# Mutating a minibinder against a YwqK family antitoxin

The target is a YwqK family antitoxin from a Bacteroidota toxin-antitoxin system, possibly a single domain of it: MYFRDQPFTGTSVSRYENGQIATSIAYANGKKQGPYRKWFEDGQLSFECFYRDGKKQGAAKSWWSNGKLRSASNYDRGVAHGLQEEWYSSGAKFKEIQLVYGREEGPQRAWRENGKIYNNYEAKNGRIFGLKRANLCYELDKEEIQYAE

The starting binder has 75 residues: QPIPVTLTPEEAMKLLFTPEQRKAAKKAAELEAAEGGDDDDNFFRRFPRYRGSDDYMDYELLLQLPKLQTTLYPQ

Predicted complex (target, then binder):
């Protein structure tokens, strides 16, 4: 980001009409560096992640407006890597996903809100083993579907 | 020392997002809408692209910017 023909170092803050902070984005030398935060209009934190040299690095979290955790993600040098988790607004687990540099690898699980398992499969070198109810057009058009034998 | 600078919504949009980022954000929104929950199985299949992607995050902020007051705090 350039401001007045210089790479910007500082913070961009956006506010709701009521004066509450809506977003805060830290920059160093024209690149996102440090915290990236969003809030609901009531002042509760809604999203947080961190940047290093313009790329997401480490934990990212989001919350429902009721204060319950909505997602927890991990990034390495801008790429989703490691455990990725999501919850329903009730607090029930929705998804638990393992990624290796953006690619599904290891156990992948998803549940309906009542706790009934919906997806429970393992991804290994682009192959899928187990129960998967995915639409091939949207999420796994690059991966083979294989059922547990 | 450095003085905070309040931006118009148009200035904020152009400063915070390149044309390429704005285009990518719009595409992410179109993909999210196309995967909308007509069917419970389709809802569960929209992992993980729609709400956690950088492009969708940019789309959400772009929608809000006209209603926000943006200020730069130079270091």
């Amino acid at each position: 980001m350039y401001f007045r023909d210089q790479p910007f170092t500082g913070t961009s803050v956006s506010r709701y009409e009521n004066g509450q902070i809506a977003t805060s984005i830290a920059y160093a030398n024209g690149k996102k560096q440090g915290p990236y935060r969003k809030w609901f209009e009531d002042g509760q934190l809604s999203f947080e992640c961190f940047y290093r040299d313009g790329k997401k690095q480490g934990a990212a979290k989001s919350w429902w407006s009721n204060g319950k955790l909505r997602s927890a993600s991990n990034y390495d040098r801008g790429v989703a890597h490691g455990l990725q988790e999501e919850w329903y607004s009730s607090g029930a687990k929705f998804k638990e996903i393992q990624l290796v540099y953006g690619r599904e690898e290891g156990p992948q699980r998803a549940w309906r809100e009542n706790g009934k398992i919906y997806n429970n499969y393992e991804a290994k070198n682009g192959r899928i083993f187990g129960l998967k109810r995915a639409n091939l057009c949207y999420e796994l058009d690059k991966e083979e579907i294989q059922y547990a034998e | 020392q450095p003085i905070p600078v309040t931006l118009t919504p148009e200035e904020a949009m152009k400063l915070l997002f390149t044309p390429e980022q704005r285009k990518a954000a719009k595409k992410a929104a179109e993909l999210e809408a196309a995967e909308g929950g007509d069917d419970d199985d389709n809802f569960f299949r929209r992992f993980p692209r729609y709400r956690g992607s950088d492009d969708y995050m940019d789309y959400e902020l772009l929608l809000q910017l006209p209603k926000l007051q943006t200020t730069l705090y130079p270091q």

The site is a surface of β-strands and loops. The binder's C-terminal strand pairs with the target's backbone between Thr9 and Arg15, and its first helix lies against target Met1 and Phe3. Its fourth helix meets target Tyr36, Lys38, Phe47 and Lys56, while its third reaches target Phe94, Arg112 and Tyr118.

All structures and changes in binding described here are computed, not measured. Each mutant is made from the best design so far, the incumbent, and compared with it.

## Glu35Asp/Leu68Pro

Binder Glu35, in the second helix, has no stable target contact. Leu68, just before the strand, packs against target Ser14, Arg15, Tyr16 and Ala22. Judged against the incumbent, the pair confers greatly diminished predicted binding. Asp35 remains uninvolved, Pro68 keeps only Ser14, and the binder shifts, losing third-helix contacts. Proline may constrain the entry to the strand, although neither mutation is tested alone.

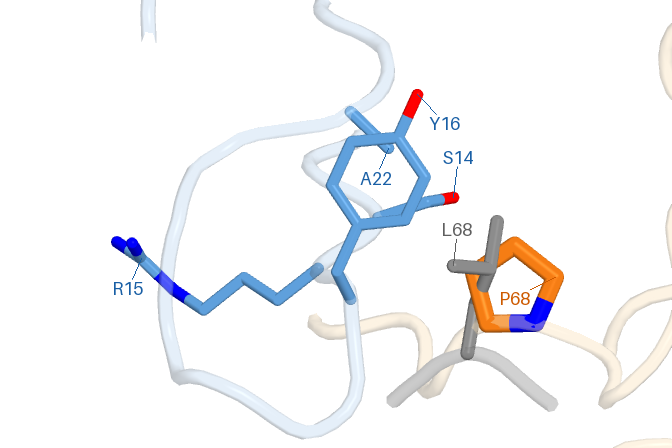
Leu68Pro beside target Ser14, Arg15, Tyr16 and Ala22, with the old side chain gray, the new one orange and target residues blue. Throughout, dashed lines are the polar contacts of just the one model drawn; the description keeps to bonds found in a majority of the models.

## Leu15Tyr/Leu16Glu

In the binder's first helix, Leu15 rests on target Met1 and Phe3, while Leu16 grazes Met1, Ser12 and Tyr27. With these mutations, predicted binding is neither tighter nor weaker. Tyr15 keeps only Phe3, but Glu16 packs against Met1 and hydrogen-bonds to Ser12, so gains may offset losses. The binder shifts and again gives up third-helix contacts, this time without apparent cost.

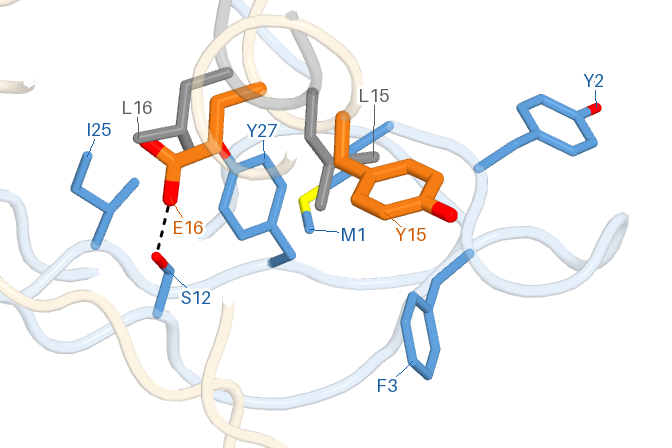
Leu15Tyr/Leu16Glu with target Met1, Phe3, Ser12 and Tyr27.

## Arg45Tyr/Glu60Phe

Binder Arg45, in the third helix, brushes target Asn135, and Glu60, in the fourth, forms a salt bridge with target Lys38. Relative to the incumbent, this mutant is expected to bind worse. In the shifted complex, Tyr45 finds no lasting partner and Phe60 scarcely reaches Lys38. Losing the charge pair is a plausible cause, though Arg45Tyr may contribute.

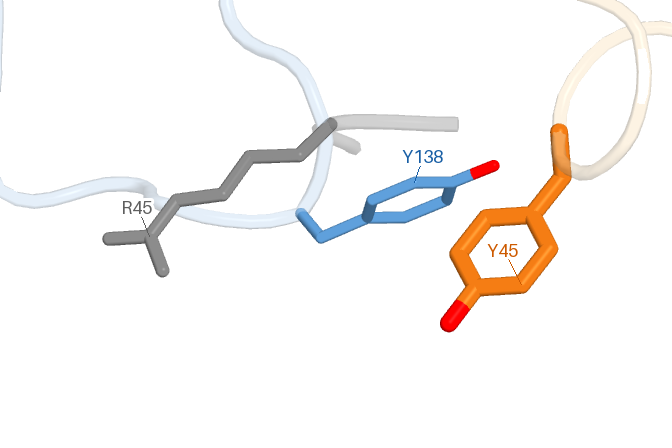
Arg45Tyr near target Tyr138, with the old binder superimposed on the new pose.

## Leu72Gln/Pro74Ala

In the binder's strand, Leu72 packs against target Phe3, Phe8 and Ser12, and Pro74 against Phe8. The variant is dropped, with much weaker predicted binding. Gln72 keeps those neighbors and adds a hydrogen bond to Ser12, but Ala74 makes only glancing contact and the binder shifts. A hydrogen bond is probably poor compensation for removing nonpolar surface from two aromatic rings.

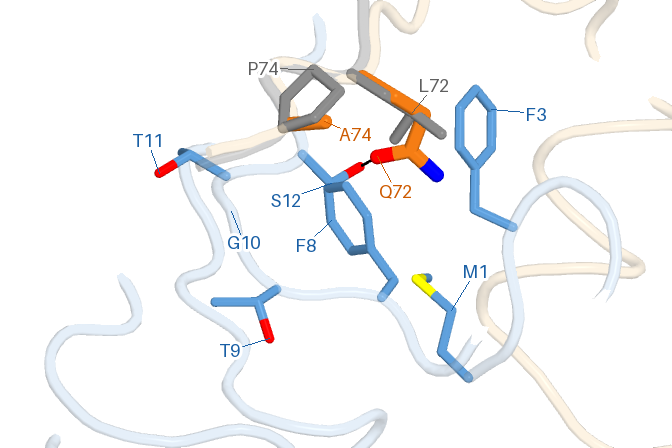
Leu72Gln/Pro74Ala with target Phe3, Phe8, Thr9, Gly10 and Ser12.

## Leu72Glu

Here only binder Leu72 changes, at its seat against target Phe3, Phe8 and Ser12. According to the prediction, the mutation makes the binder far worse at holding the target. No reliable bound arrangement emerges, so new contacts cannot be assigned. A carboxylate would probably have to shed water beside the phenylalanines with no opposite charge to compensate.

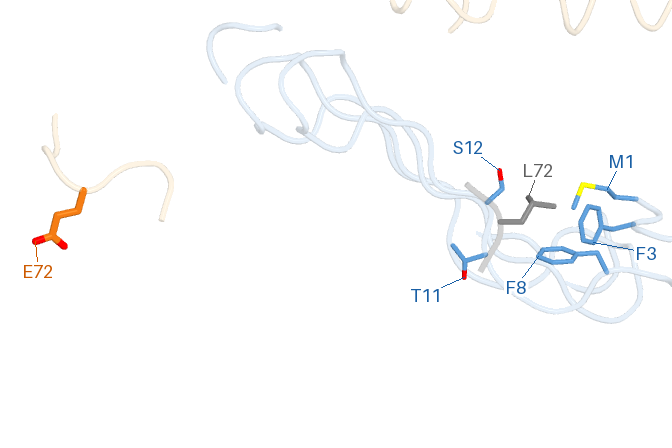
Leu72Glu with target Phe3, Phe8 and Ser12, the mutant superimposed on the earlier design's pose.

## Thr71Ile/Leu72Arg

Binder Thr71 pairs its backbone with target Val13, next to Leu72 and its aromatic partners. Together these mutations confer sharply diminished predicted binding. Again the complex cannot be modelled with confidence. The effect of Ile71 is not separable, but amide, acidic and basic residues at position 72 all accompany large losses, suggesting that this patch needs a hydrophobic partner.

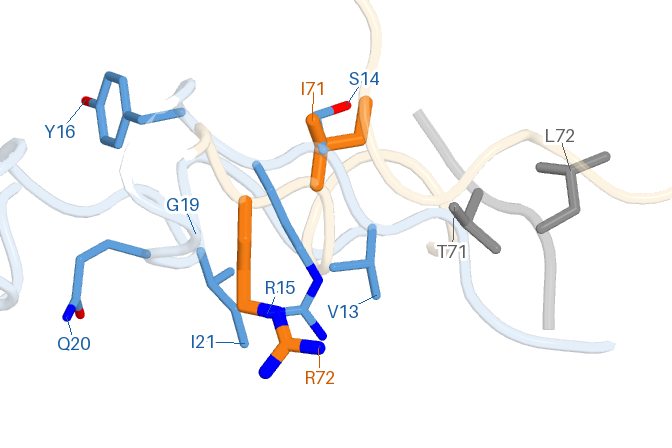
Thr71Ile/Leu72Arg with target Val13, Ser14, Arg15 and Tyr16, the mutant superimposed on the earlier design's pose.

## Gln69Lys

Binder Gln69 begins the strand, hydrogen-bonding backbone to backbone with target Arg15. Once lysine is introduced, the design becomes a tighter binder in the model, and it is the new incumbent. Lys69 makes the same backbone bond. As the binder shifts, Leu16 takes over from Leu15 against target Met1, and some third-helix contacts disappear. These changes do not clearly explain the gain.

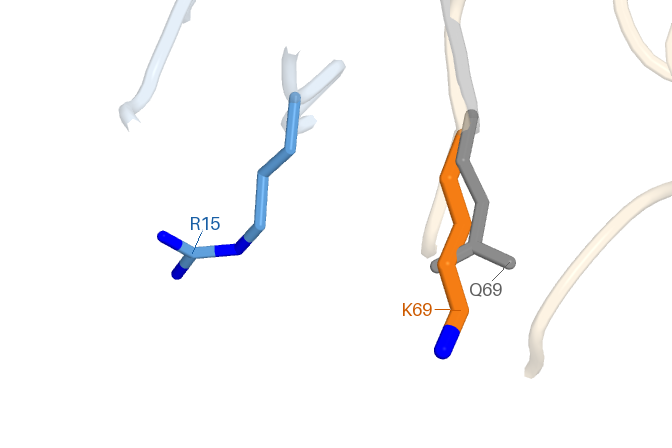
Gln69Lys beside target Arg15.

## Arg51Phe

Binder Arg51, in the loop before the fourth helix, lightly touches target Glu86. Relative to the Gln69Lys incumbent, the mutant is predicted to bind worse. Phe51 has no persistent contact, and the repositioned binder gains some interactions but loses hydrogen bonds from Gly52 and Asp54 to target Lys56 and Tyr51, respectively. Arginine's attraction to Glu86 may help position this loop.

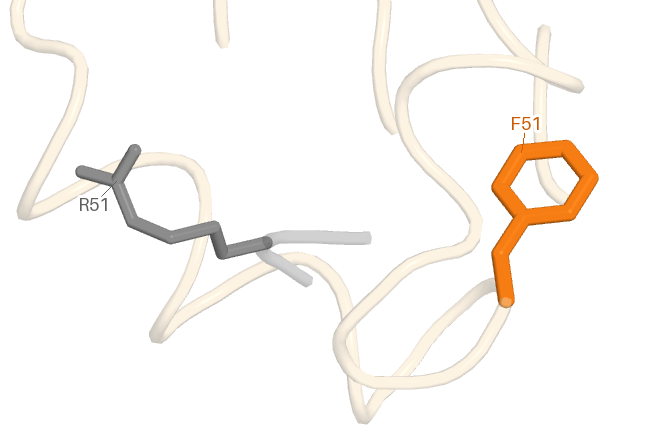
Arg51Phe with the old binder superimposed on the new pose and no target residue near enough to draw.

## Asp58Thr

Binder Asp58, in the fourth helix, just reaches target Lys32. This variant is set aside, since its predicted binding is weaker. Thr58 has no stable partner, and the binder shifts, restoring third-helix packing on target Phe94 but separating Leu72 from target Met1. Even a loosely placed carboxylate may be useful near a lysine.

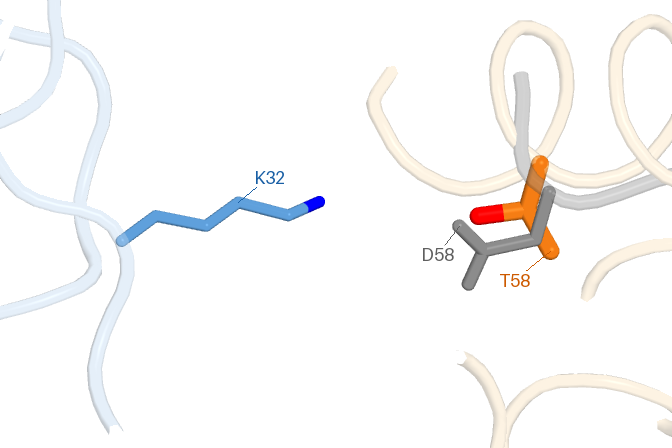
Asp58Thr beside target Lys32.

## Leu15Ile/Leu68Asn

In the incumbent, binder Leu15 touches target Phe3, and Leu68 lies against target Ser14, Arg15, Tyr16 and Ala22. The prediction makes this mutant better at holding the target, so both mutations are carried forward with Lys69. Ile15 contacts both Met1 and Phe3, while Asn68 keeps Arg15 and Tyr16. Binder Leu61 gains packing on target Tyr36, and Thr70 loses its hydrogen bond to target Ser14. Fuller nonpolar packing may account for the gain, but neither mutation can be credited alone.

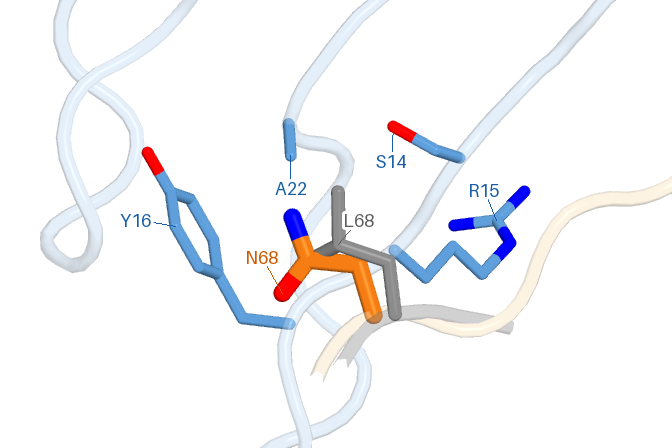
Leu68Asn with target Ser14, Arg15, Tyr16 and Ala22.

## Arg51Phe/Met57Gln

Binder Arg51 now forms a salt bridge with target Glu86, despite lying near target Lys95. Met57, in the fourth helix, packs against target Tyr36, Phe47 and Lys56. Judged against the new incumbent, the pair confers diminished predicted binding. Gln57 retains the aromatic contacts and hydrogen-bonds to target Tyr51 and Lys56, whereas Phe51 has no steady partner. The missing salt bridge is the likelier cause.

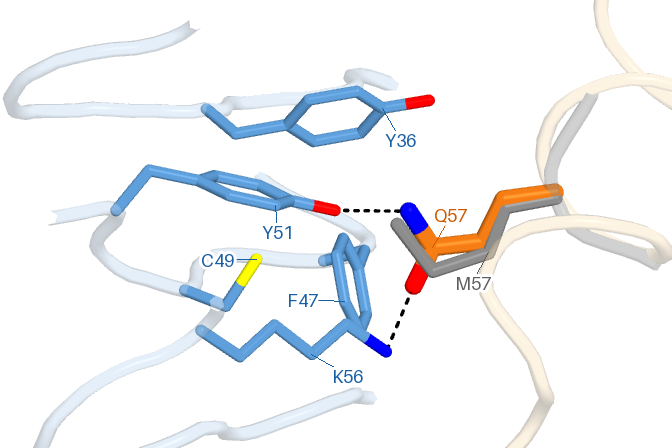
Met57Gln with target Tyr36, Phe47, Tyr51 and Lys56.

## Asp41Glu/Arg51Phe

Binder Asp41, in the third helix, has no lasting contact in the incumbent, while Arg51 pairs with target Glu86. With both replaced, the design becomes a weaker binder in the model. Glu41 stays unengaged, but the binder shifts and Phe51 packs against target Ser71, Ser73 and Glu86. A ring on this polar surface apparently cannot substitute for a complementary charge.

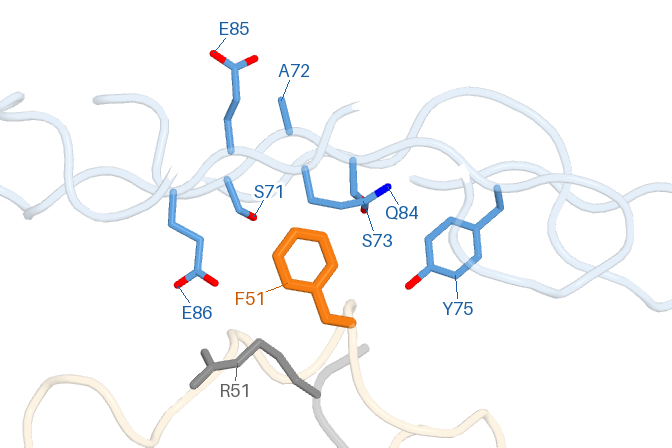
Arg51Phe with target Ser71, Ser73, Tyr75 and Glu86.

## Leu16Trp

Binder Leu16 packs against target Met1. Relative to the incumbent, the tryptophan mutant is expected to bind far worse. Trp16 hydrogen-bonds to target Ser12 and packs against Ser12 and Ile25, but the binder moves. Although other polar contacts form, Arg51, Gly52 and Met57 lose their links to target Glu86, Lys56 and Tyr36, respectively. The bulky indole probably fits only by displacing the rest of the interface.

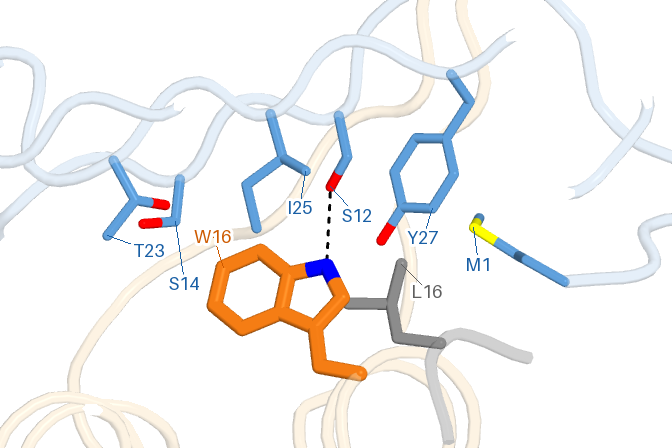
Leu16Trp with target Met1, Ser12, Ile25 and Tyr27.

## Glu60Ala/Lys67Met

In the binder's fourth helix, Glu60 bridges to target Lys38 and Lys67 grazes target Glu17. The variant is predicted to bind worse and is not kept. Ala60 and Met67 only brush those same partners. Both mutations remove a complementary charge, and the parallel with Arg45Tyr/Glu60Phe points toward the Glu60 salt bridge without isolating it.

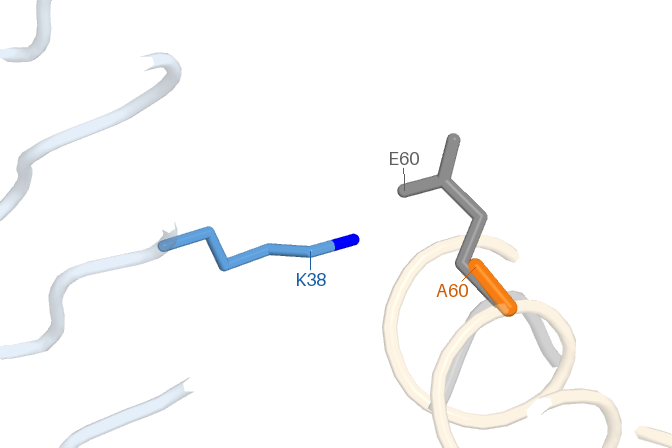
Glu60Ala beside target Lys38.

## Met57Gln

Binder Met57, lying against target Tyr36, Phe47 and Lys56, is now changed alone. According to the prediction, the binder is no better or worse at holding the target, and the incumbent stands. Gln57 keeps the aromatic packing and hydrogen-bonds to target Tyr51 and Lys56, perhaps offsetting the loss of binder Asp54's salt bridge to Lys56. This result implicates Arg51Phe in the decline of Arg51Phe/Met57Gln.

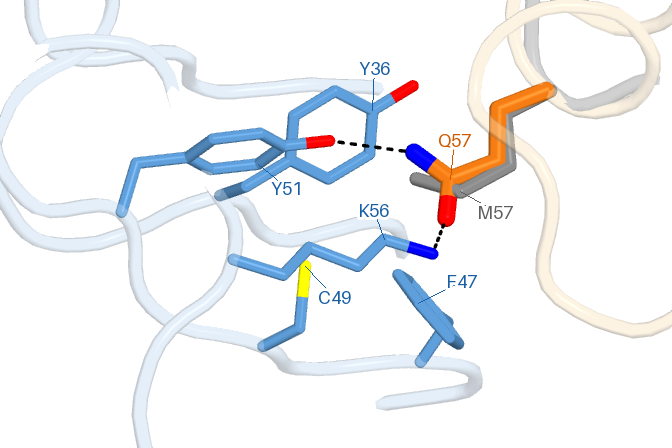
Met57Gln with target Tyr36, Phe47, Cys49, Tyr51 and Lys56.

## Gly52Asn

Binder Gly52, a loop residue, hydrogen-bonds through its backbone to target Lys56. The mutation confers essentially no change in predicted binding and is not adopted. Asn52 preserves the bond, probably because asparagine tolerates many of the backbone conformations that glycine favors.

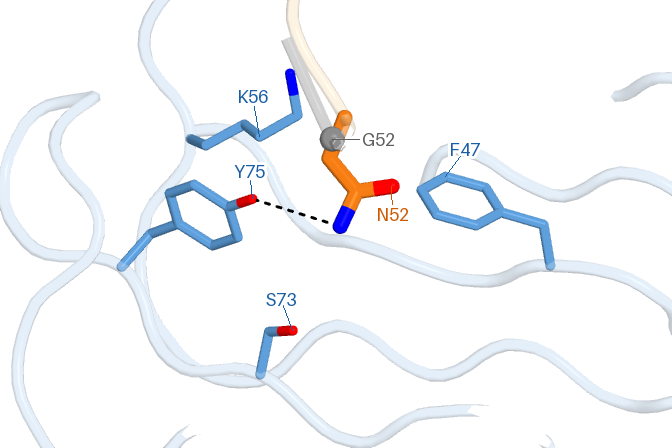
Gly52Asn with target Phe47, Lys56, Ser73 and Tyr75.

## Asp40Glu

Binder Asp40, in the third helix, has no stable contact in the incumbent. With glutamate here, modelled binding is neither tighter nor weaker, so aspartate stays. The longer side chain forms a salt bridge with target Arg70, but an exposed ion pair may gain little over separate hydration of its charges.

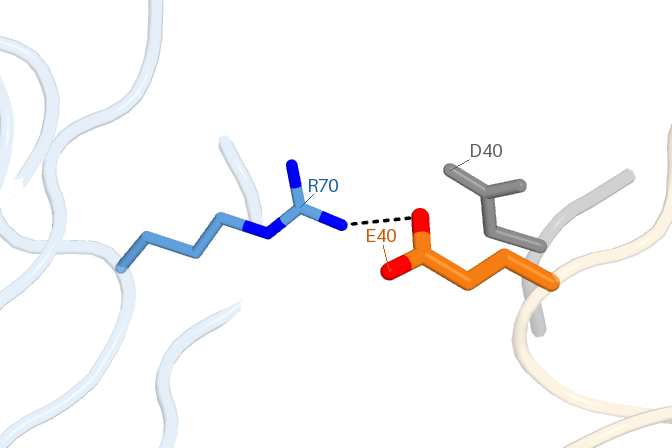
Asp40Glu beside target Arg70.

## Asp40Glu/Ser53Glu

Binder Asp40 is unengaged, and Ser53, in the loop before the fourth helix, skims target Lys56. Relative to the incumbent, this mutant is predicted to bind far worse. Glu40 finds no partner and Glu53 hardly touches Lys56. Binder Arg51 and Asp54 lose their salt bridges, and Leu61 leaves target Tyr36. Because Asp40Glu alone is neutral, Ser53Glu is the likely cause, perhaps through repulsion from the binder's own Asp54 and Asp55.

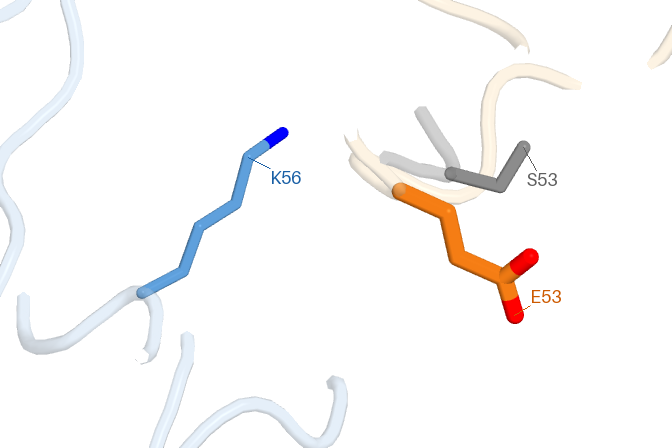
Ser53Glu beside target Lys56.

## The resulting design

The best design overall is Leu15Ile/Leu68Asn/Gln69Lys, which has a confidently modelled interface and better predicted binding than the starting binder: QPIPVTLTPEEAMKILFTPEQRKAAKKAAELEAAEGGDDDDNFFRRFPRYRGSDDYMDYELLLQLPKNKTTLYPQ

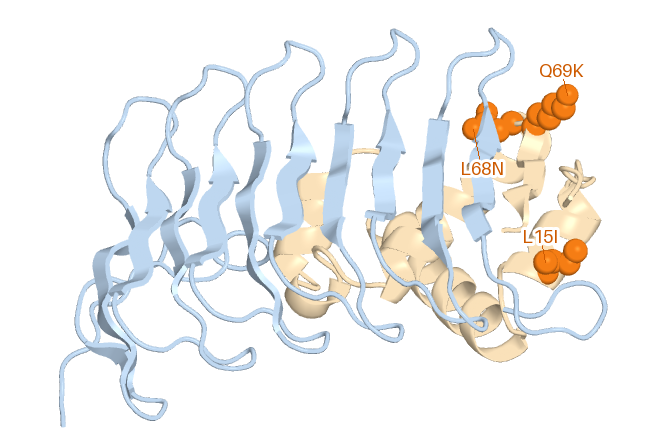
The whole final complex, with the target pale blue, the binder pale orange and side chains that differ from the start as orange spheres.

## What this target wants from a binder

The predictions favor a binder strand whose residues 69, 71, 73 and 75 pair with the backbone of target Arg15, Val13, Thr11 and Thr9. Target Met1, Phe3 and Phe8 are best met by moderately sized nonpolar side chains, above all binder Leu72, supported by Ile15, Leu16 and Pro74. Lysine is preferred to glutamine at binder position 69, and Asn68 is favored in combination with Ile15.

Across the rest of the site, the predictions favor complementary charges: binder Arg51 against target Glu86, Asp58 against Lys32 and Glu60 against Lys38, with Asp54 also pairing with Lys56. Binder position 57 accepts methionine or glutamine against target Tyr36 and Phe47, and position 52 accepts glycine or asparagine. Third-helix contacts with target Phe94 and Tyr118 appear dispensable.

The models argue against polar or charged residues at binder position 72, tryptophan at 16, phenylalanine at 51 and, less directly, glutamate at 53 and proline at 68. A new local contact is not enough to improve predicted binding, especially when it displaces contacts elsewhere.